A binder for this site has to cover a patch of mixed chemistry. The target, a TIGR03668 family PPOX class F420-dependent oxidoreductase from a Nitrospinota bacterium, presents a helix bearing leucines and arginines, strands bearing isoleucine, histidine and tryptophan, and an acidic loop. The problem is to bury the hydrophobic groups without leaving their polar neighbors short of partners.

Target sequence: MTAPLLPDDAWRFVTRARVARLATASRDAAPHVVPVVFAVVDGKIYVPVDGKQKKDIERLKRLDNIRENAQVSFLVDHYEDDWAKLGFVLIFGSATIIHAEADAAAYEKAAELLREKYAQYRGPITLHAWMIEITLHRAASWGAMGEEEPQK

Starting binder, an 88-residue minibinder: DEELHRAYLRALFRAPDAAAFVRVLKEVVEEQGPEFARAHGERLFAILKRGEDQGDDNAAYIIRLARDAYDEFPPEFREAFEAFLRSR

Predicted structure:
């Protein structure tokens, strides 16, 4: 019933990607962008707040930014030297911070997919009870969505 | 009830500042009464304790928010927070 924000091939381009760039900004519009891992569940994007590097000040900055300014951008791209294969999907949305007990249904679906997608969460790295949930407002795609198999 | 506790937890965890955090605490007391509020406070700080023990940065942020708001805490939440602080 809700019209999709992206065509199916662009969604698959996003879900197959293993790293994206999450952009946040402070109240004063100071930009911040970092690489993230993520899962897509029910048309929303979930970014873990993991603790594999407890000294990661940049991780703290994005949480502070989201509390001050929920507007985010989320970029998945593919670069290679064959420029006919370049592509990206750029998503604009709102971020909120969710918790395993307060938002149990959404958290558990996202946590299950994160453990499936990233082997590190099945063993050495503990998922924290908090996650970033991104609700999408608009999106754009450009270029090749990576559906073609290479010959030879 | 359980869904009511979850709704207040969501509001507290998404509070943008100390004033908003305290406003939710006061709303819990006003809407649900002191017995519910005390039980909610115990649950809230147990969650934050577990997060802190796991090195969770967002739990640390919420704890800092609670410290900043402490002077305006309703009595129903003050003892639970003080017990949490002693347990650290």
């Amino acid at each position: 019933m809700t019209a999709p924000l992206l065509p199916d091939d662009a969604w698959r381009f996003v879900t197959r990607a293993r790293v994206a760039r999450l952009a946040t900004a402070s109240r004063d519009a100071a930009p911040h962008v970092v690489p993230v891992v993520f899962a897509v569940v029910d048309g929303k994007i979930y970014v873990p707040v993991d603790g594999k590097q407890k000294k990661d000040i940049e991780r703290l900055k994005r949480l502070d930014n989201i509390r001050e300014n929920a507007q985010v951008s989320f970029l998945v791209d593919h670069y290679e030297d064959d420029w006919a294969k370049l592509g990206f999907v750029l998503i604009f949305g709102s971020a909120t911070i969710i918790h395993a007990e307060a938002d149990a249904a959404a958290y558990e679906k996202a946590a299950e997919l994160l453990r499936e997608k990233y082997a590190q969460y099945r063993g050495p790295i503990t998922l924290h009870a908090w996650m970033i949930e991104i609700t999408l407002h608009r999106a754009a795609s450009w270029g090749a969505m990576g559906e073609e198999e290479p010959q030879k | 009830d359980e869904e009511l506790h979850r709704a207040y937890l969501r509001a507290l965890f998404r509070a943008p500042d100390a004033a908003a955090f305290v406003r939710v605490l006061k709303e819990v007391v006003e809407e649900q009464g002191p017995e519910f509020a005390r039980a909610h406070g115990e649950r809230l700080f147990a969650i934050l304790k577990r997060g802190e023990d796991q090195g969770d940065d967002n739990a640390a942020y919420i704890i800092r928010l609670a410290r900043d708001a402490y002077d305006e805490f309703p009595p129903e939440f003050r003892e639970a927070f003080e017990a949490f602080l002693r347990s650290r």

Every structure and binding outcome described here is computed, not measured. Each trial makes replacements in the reference, the best design so far, which at first is the starting binder.

## Trial 1: position 58

Asn58, in the binder's fourth helix, hydrogen-bonds to target Arg67 and rests against Ile97 and Trp130. What comes of changing Asn58 to Tyr?

Predicted affinity is about the same, and the reference stands. Tyrosine keeps those contacts and adds packing against target Leu63 and Arg67. The site apparently has room for a ring, but filling it brings no clear benefit.

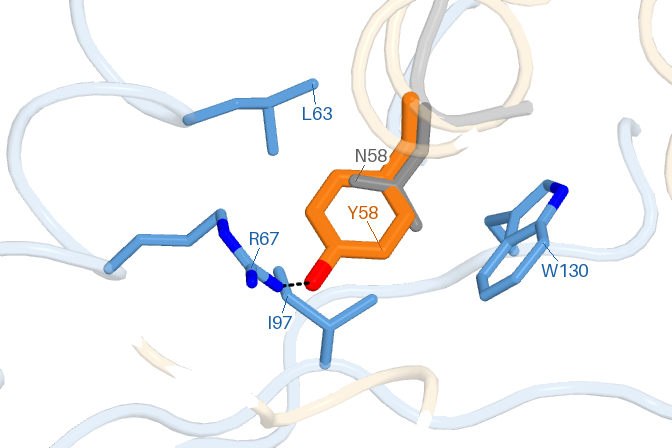
Asn58 to Tyr beside target Leu63, Arg67, Ile97 and Trp130, with the old side chain gray, the new one orange and target residues blue. Here and below, any dashes link polar atoms that lie close in one sampled model; the description keeps to bonds found in a majority of the models.

## Trial 2: positions 9 and 10

In the binder's first helix, Leu9 grazes target Ala102, while Arg10 hydrogen-bonds to that residue's backbone and lies against it and Asp103. How do Leu9 to Phe and Arg10 to Tyr fare together?

The variant is predicted to bind more weakly and is dropped. No reliable bound arrangement emerges. Two rings may be awkward beside the acidic loop, but their effects cannot be separated.

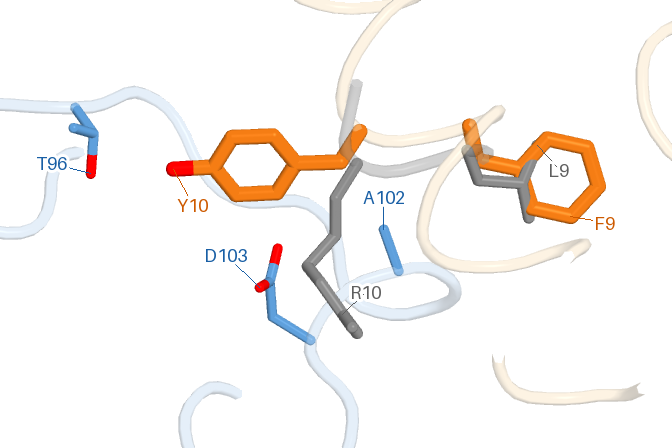
Leu9 to Phe and Arg10 to Tyr near target Thr96, Ala102 and Asp103.

## Trial 3: positions 57 and 68

Binder Asp57 forms a salt bridge with target Arg59 and touches Leu60; Asp68, also in the fourth helix, has no lasting target contact. What follows from Asp57 to Glu and Asp68 to Glu?

Predicted binding hardly changes, so the reference stays. Glu57 still touches Leu60 but loses the salt bridge, and Glu68 remains out of contact. That bridge seems to contribute little, perhaps because water competes for exposed charges.

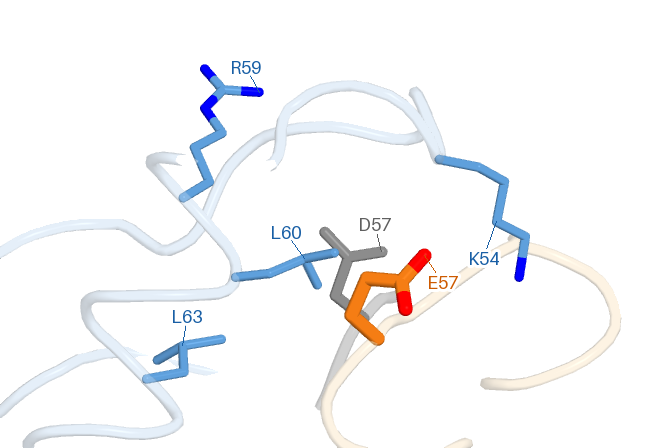
Asp57 to Glu near target Arg59, Leu60 and Leu63.

## Trial 4: positions 13, 47 and 61

Phe13, in the binder's first helix, lies against target His99, Ala102 and Trp130. Ile47, in the third, meets His99 and Glu101, and Tyr61, in the fourth, leans on Arg67. What is the effect of Phe13 to His, Ile47 to Phe and Tyr61 to Leu?

Predicted affinity is lower, and none is kept. The model cannot place this binder with confidence. A more polar residue at 13 and a bulkier one at 47 could each disturb packing around target His99.

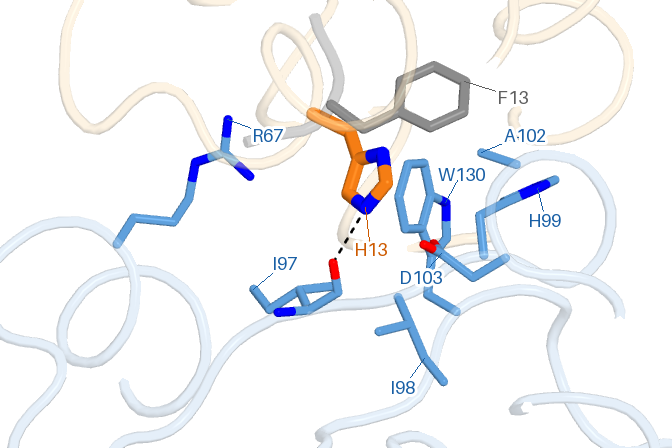
Phe13 to His among target His99, Ala102 and Trp130.

## Trial 5: positions 9 and 57

Binder Leu9 has only a glancing contact with target Ala102, and Asp57 pairs with Arg59 and touches Leu60. What do Leu9 to Gln and Asp57 to Asn do?

This is expected to be a weaker binder, and it is set aside. Its docking is uncertain. Since the Arg59 bridge seemed dispensable in trial 3, suspicion leans toward Gln9, which may unsettle the binder's own hydrophobic packing.

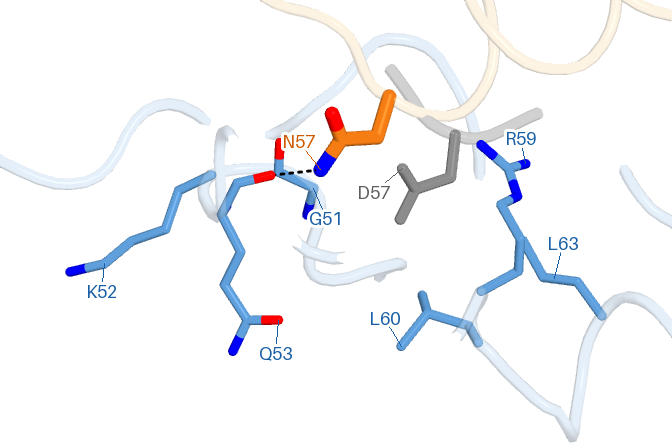
Asp57 to Asn near target Arg59, Leu60 and Leu63.

## Trial 6: positions 10, 13 and 56

Binder Arg10 engages target Ala102 and Asp103, and Phe13 covers His99, Ala102 and Trp130. Asp56, in a binder loop, touches target His128 and Trp130 and hydrogen-bonds to the latter. How does the design respond to Arg10 to Phe, Phe13 to Leu and Asp56 to Tyr?

Predicted binding is weaker, leaving the reference in place. No dependable complex is found. Tyrosine may be too large to accept the bond from Trp130 as aspartate does, though the other replacements could also matter.

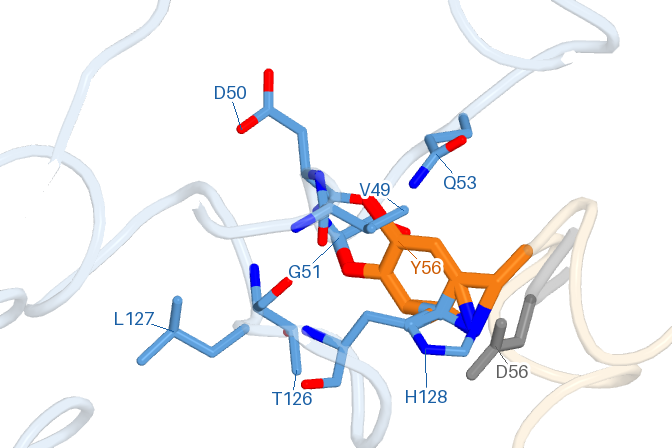
Asp56 to Tyr near target Asp50, Gly51 and His128.

## Trial 7: positions 55 and 61

Gly55, in the same binder loop, brushes target His128, and Tyr61 rests on Arg67. What happens with Gly55 to Asp and Tyr61 to Glu?

The pair lowers predicted affinity and is discarded. The binding geometry is unresolved. Glycine permits backbone angles that other residues resist, so the loop may be strained; alternatively, target Asp64 may repel Glu61.

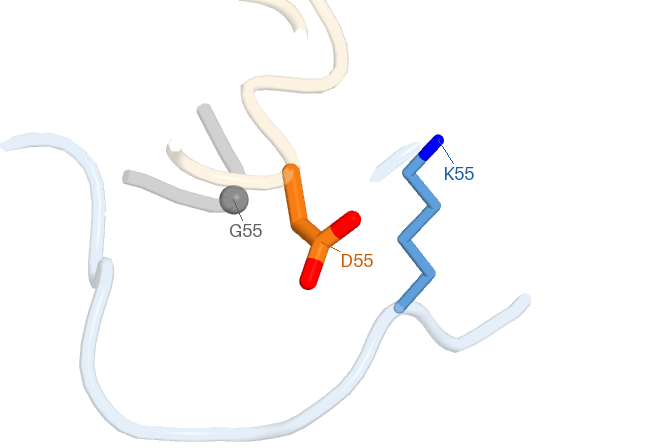
Gly55 to Asp near target Lys55.

## Trial 8: positions 13 and 56

Binder Phe13 and Asp56 both touch target Trp130, the first also meeting His99 and Ala102, the second His128. Where do Phe13 to Thr and Asp56 to Ile lead?

The result is predicted to bind more weakly and is not retained. No convincing placement appears. Threonine offers far less hydrophobic surface, and isoleucine's side chain cannot hydrogen-bond, so either could loosen the hold on Trp130.

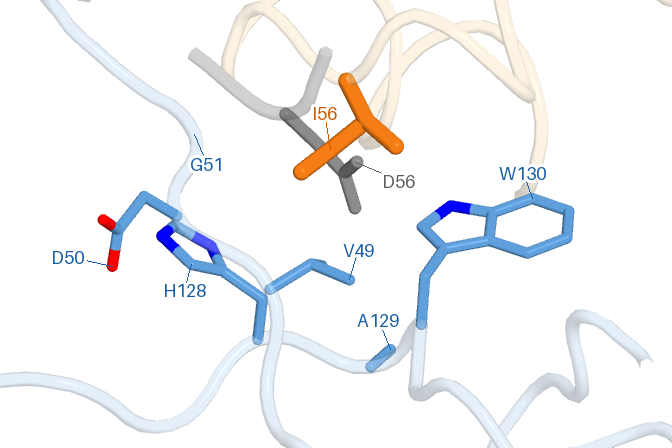
Asp56 to Ile near target His128, Ala129 and Trp130.

## Trial 9: positions 10 and 61

Binder Arg10 bonds to the backbone of target Ala102 and touches Asp103, while Tyr61 contacts Arg67. What results from Arg10 to Gln and Tyr61 to Leu?

Predicted affinity stays roughly level, and the reference holds. Gln10 keeps the backbone bond and adds a hydrogen bond to Asp103, suggesting that a neutral donor can serve. Leu61 touches target Leu63 instead of Arg67. The backbones of binder Phe13 and Ala15 now bond to Arg67, and binder Ile62 reaches Trp130, without net gain.

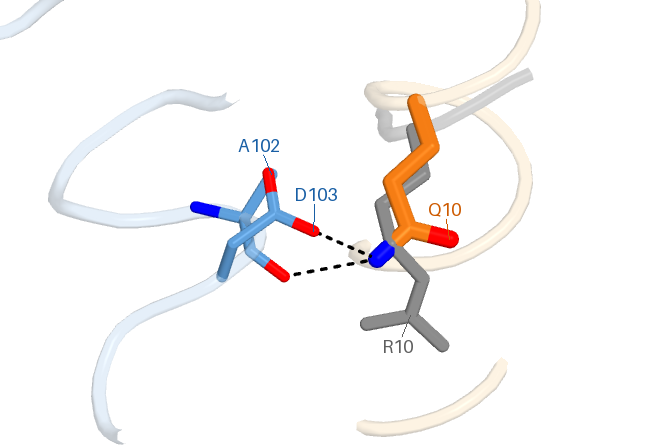
Arg10 to Gln beside target Ala102 and Asp103.

## Trial 10: positions 13, 50 and 57

Binder Phe13 sits on target His99, Ala102 and Trp130. Arg50, in the third helix, forms a salt bridge with target Glu101, as Asp57 does with Arg59. What is the outcome of Phe13 to Leu, Arg50 to His and Asp57 to Asn?

Predicted binding is essentially unchanged, and nothing carries forward. Both bridges vanish: His50 has no lasting contact, and Asn57 touches only Leu60. Leu13 still covers His99 and Trp130, so hydrophobic coverage may matter more than these charges. This also points toward Gln9 in trial 5, and Phe10 or Tyr56 in trial 6.

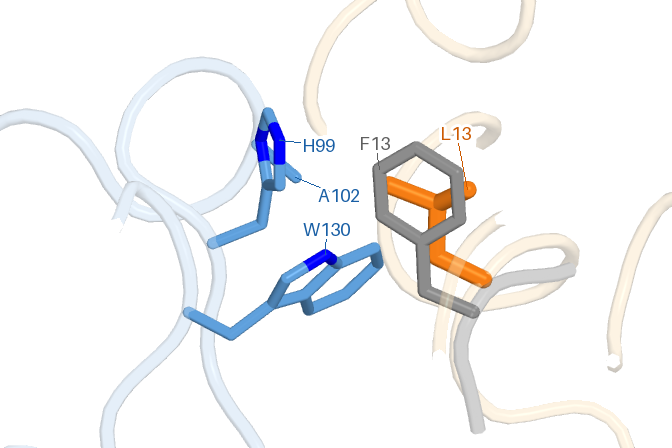
Phe13 to Leu beside target His99, Ala102 and Trp130.

## Trial 11: position 10

Binder Arg10 lies along target Ala102 and Asp103, hydrogen-bonding to the Ala102 backbone. What does Arg10 to Leu do alone?

The variant is expected to bind about as well, so arginine stays. Leu10 only touches Ala102. Binder Arg14 loses its bridge to Asp103 and Ile47 its contact with His99, while the Phe13 backbone and Pro16 gain contacts with target Arg67. These shifts may offset one another. Position 10 seems tolerant, although both trials with a ring there lowered predicted affinity.

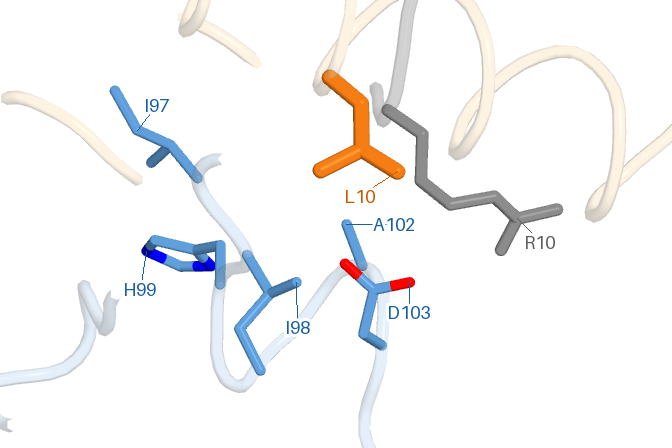
Arg10 to Leu near target His99, Ala102 and Asp103.

## Trial 12: position 61

Binder Tyr61 rests its ring against Arg67 on the target's helix. How does Tyr61 to Val compare?

This design is predicted to bind more tightly and becomes the reference. Valine still touches Arg67, which now hydrogen-bonds to the backbones of binder Phe13 and Ala15, and binder Gln54 meets target His128. A compact side chain may let the surfaces settle together. The same backbone bonds appeared without benefit in trial 9, however, so they are not the whole explanation.

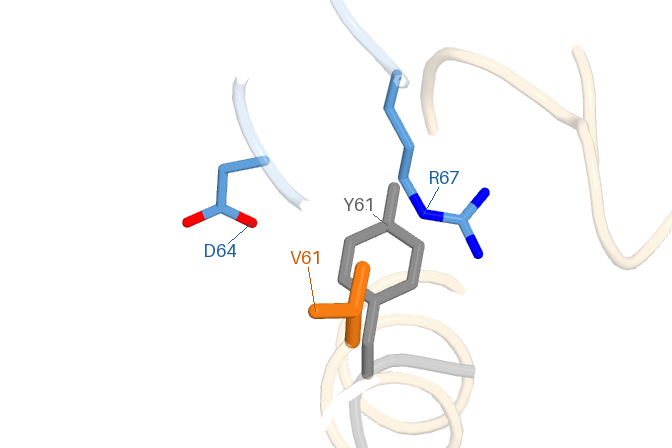
Tyr61 to Val beside target Asp64 and Arg67.

## Trial 13: positions 13 and 64

Binder Phe13 covers target His99, Ala102 and Trp130 and bonds through its backbone to Arg67. Binder Arg64, in the fourth helix, forms a salt bridge with target Asp64. What do Phe13 to Tyr and Arg64 to Gln bring?

Predicted affinity is far lower, and both are rejected. The complex cannot be modelled confidently. A buried hydroxyl could be costly, consistent with the earlier trials containing histidine or threonine at 13, but the removed charge may also contribute.

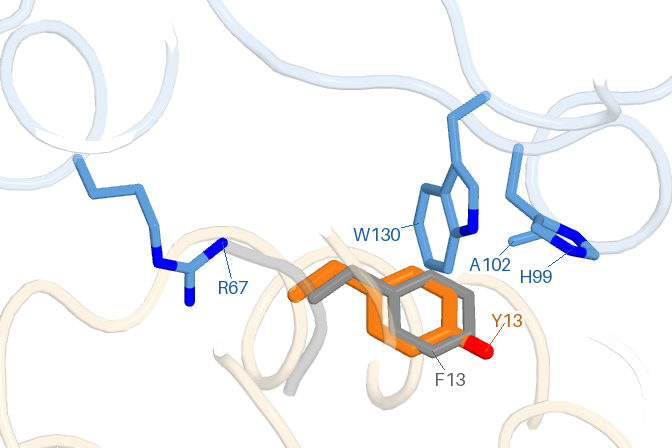
Phe13 to Tyr among target Arg67, His99, Ala102 and Trp130.

## Trial 14: positions 14 and 47

Arg14, at the end of the binder's first helix, pairs with target Asp103, and Ile47 touches His99 and Glu101. What follows Arg14 to His and Ile47 to Leu?

The design is expected to be a much weaker binder, so the reference remains. No trustworthy arrangement is predicted. Histidine may fit poorly against the target's strand, or leucine's different branching may disturb packing at His99.

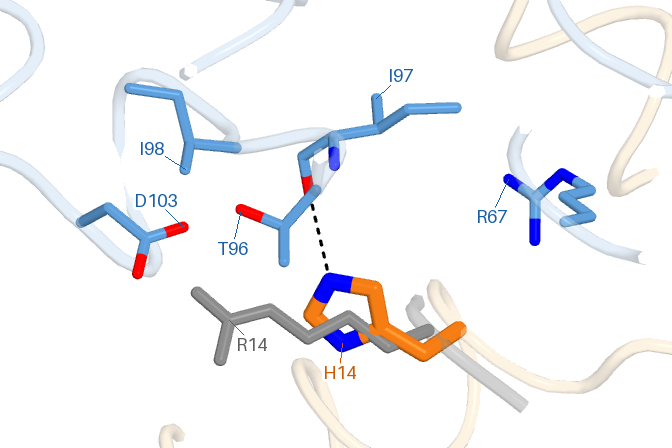
Arg14 to His near target Thr96, Ile97 and Asp103.

## Trial 15: positions 14 and 31

Binder Arg14 bridges to target Asp103, while Glu31, in the second helix, makes no lasting target contact. What is the effect of Arg14 to Asn and Glu31 to Lys?

Predicted binding is far stronger, and both replacements enter the reference. Asn14 nestles against target Thr96 and Ile97 and hydrogen-bonds to the Ile97 backbone; Lys31 stays out of contact. The binder shifts, so that its Arg10 pairs with target Glu133 and its Asn58 reaches Leu63. It gives up the bonds from Arg10 to Ala102 and Ala15 to Arg67, and a bridge from Arg43 to Glu101. A short amide plausibly allows a closer fit to the strand, though Asn14 is not tested apart from Lys31.

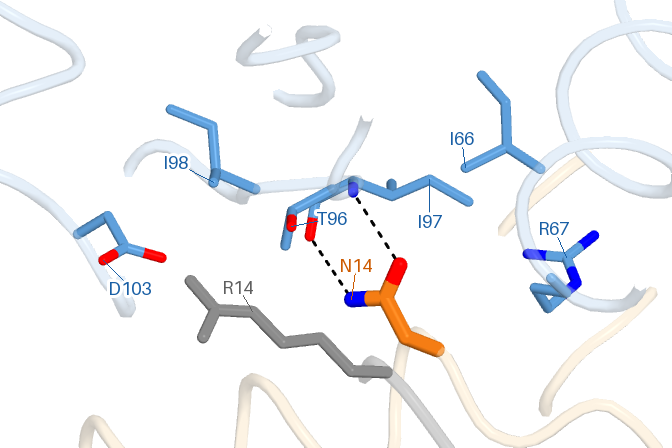
Arg14 to Asn near target Thr96, Ile97 and Asp103.

## Trial 16: positions 42, 58 and 73

Binder Asn58 now touches target Leu63 and Trp130 and bonds to Arg67. Glu42, in the third helix, and Phe73, in a loop, have no lasting target contacts. How do Glu42 to Ser, Asn58 to Tyr and Phe73 to Leu fare?

Predicted affinity is higher, making this the new reference. Tyr58 keeps asparagine's contacts and adds packing on Arg67 and Ile97, while Ser42 and Leu73 stay clear of the target. Binder Ala15 regains its backbone bond to Arg67, and Ile62 leaves Trp130. The ring might help, but it made no clear difference in trial 1.

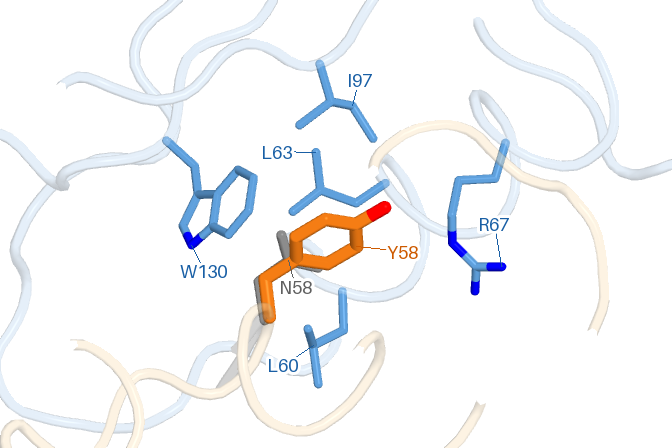
Asn58 to Tyr among target Leu63, Arg67, Ile97 and Trp130.

## Trial 17: position 58

Binder Tyr58 spans target Leu63, Arg67, Ile97 and Trp130 and hydrogen-bonds to Arg67. What happens on changing Tyr58 to Asn?

Predicted affinity barely moves, and tyrosine is retained. Asparagine keeps Leu63, Trp130 and the Arg67 bond; binder Ile62 returns to Trp130, and Ala15 loses its bond. The ring alone therefore seems not to account for trial 16. Ser42 or Leu73 may act indirectly, but the contacts do not show how.

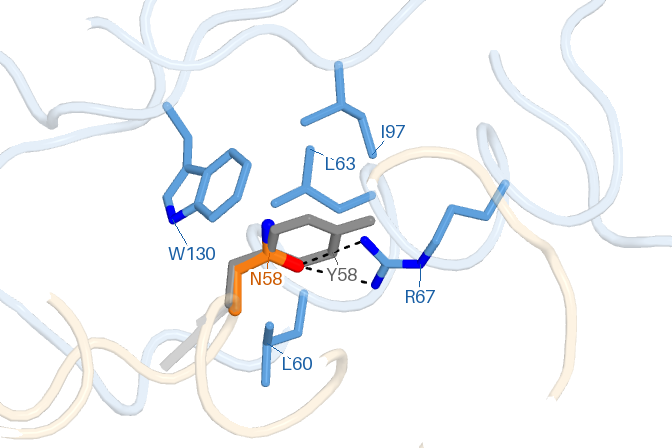
Tyr58 to Asn among target Leu63, Arg67, Ile97 and Trp130.

## Trial 18: position 14

Binder Asn14 fits against target Thr96 and Ile97 and bonds to the Ile97 backbone. What comes of Asn14 to Ser?

Serine is predicted to bind more weakly, so asparagine stays. Ser14 keeps the backbone bond and adds one to Thr96, but loses the packing against both residues. Hydrogen bonding alone seems insufficient: asparagine may be large enough to fill the space, yet more easily accommodated than arginine or histidine.

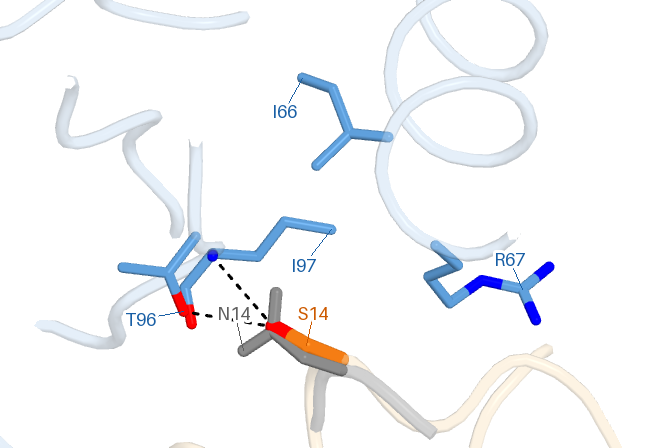
Asn14 to Ser beside target Thr96 and Ile97.

## What the target asks of a binder

The best design comes from trial 16 and carries Arg14 to Asn, Glu31 to Lys, Glu42 to Ser, Asn58 to Tyr, Tyr61 to Val and Phe73 to Leu. It is expected to be a much stronger binder than the start, and its interface is modelled with confidence.

Final sequence: DEELHRAYLRALFNAPDAAAFVRVLKEVVEKQGPEFARAHGSRLFAILKRGEDQGDDYAAVIIRLARDAYDELPPEFREAFEAFLRSR

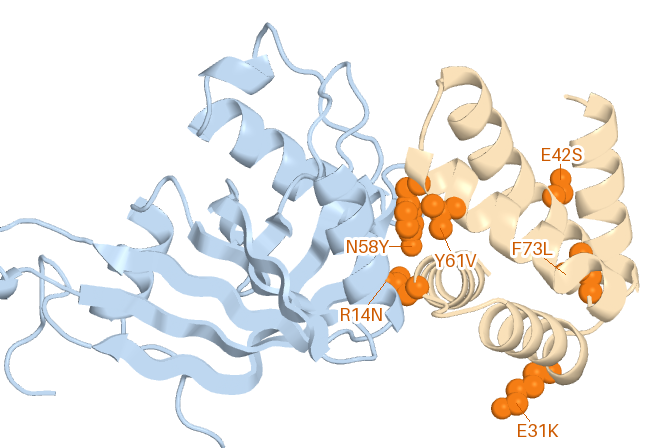
The final complex, with the target pale blue, the binder pale orange and side chains that differ from the start as orange spheres.

The predictions favor asparagine at binder position 14, packing against the target's strand and bonding to the Ile97 backbone, and a hydrophobic residue at 13, phenylalanine or leucine, over His99 and Trp130. At 58, either tyrosine or asparagine can touch target Trp130 and bond to Arg67, which also engages the backbone of binder Ala15 and Pro16. At 61, compact valine is preferred to tyrosine.

Binder Arg6 and Arg10 face target Asp103, with Arg10 also reaching Glu133, although position 10 tolerates glutamine or leucine in the starting design. The salt bridges from binder Arg50 and Asp57 likewise appear dispensable there.

The predictions also favor keeping binder Leu9 by target Ala102, Ile47 against His99, Asp56 bonded to Trp130, and Gly55 in its loop. They discourage rings at 10 and polar groups at 13. These cautions all come from combined replacements and are less certain than the preference for asparagine over serine at 14.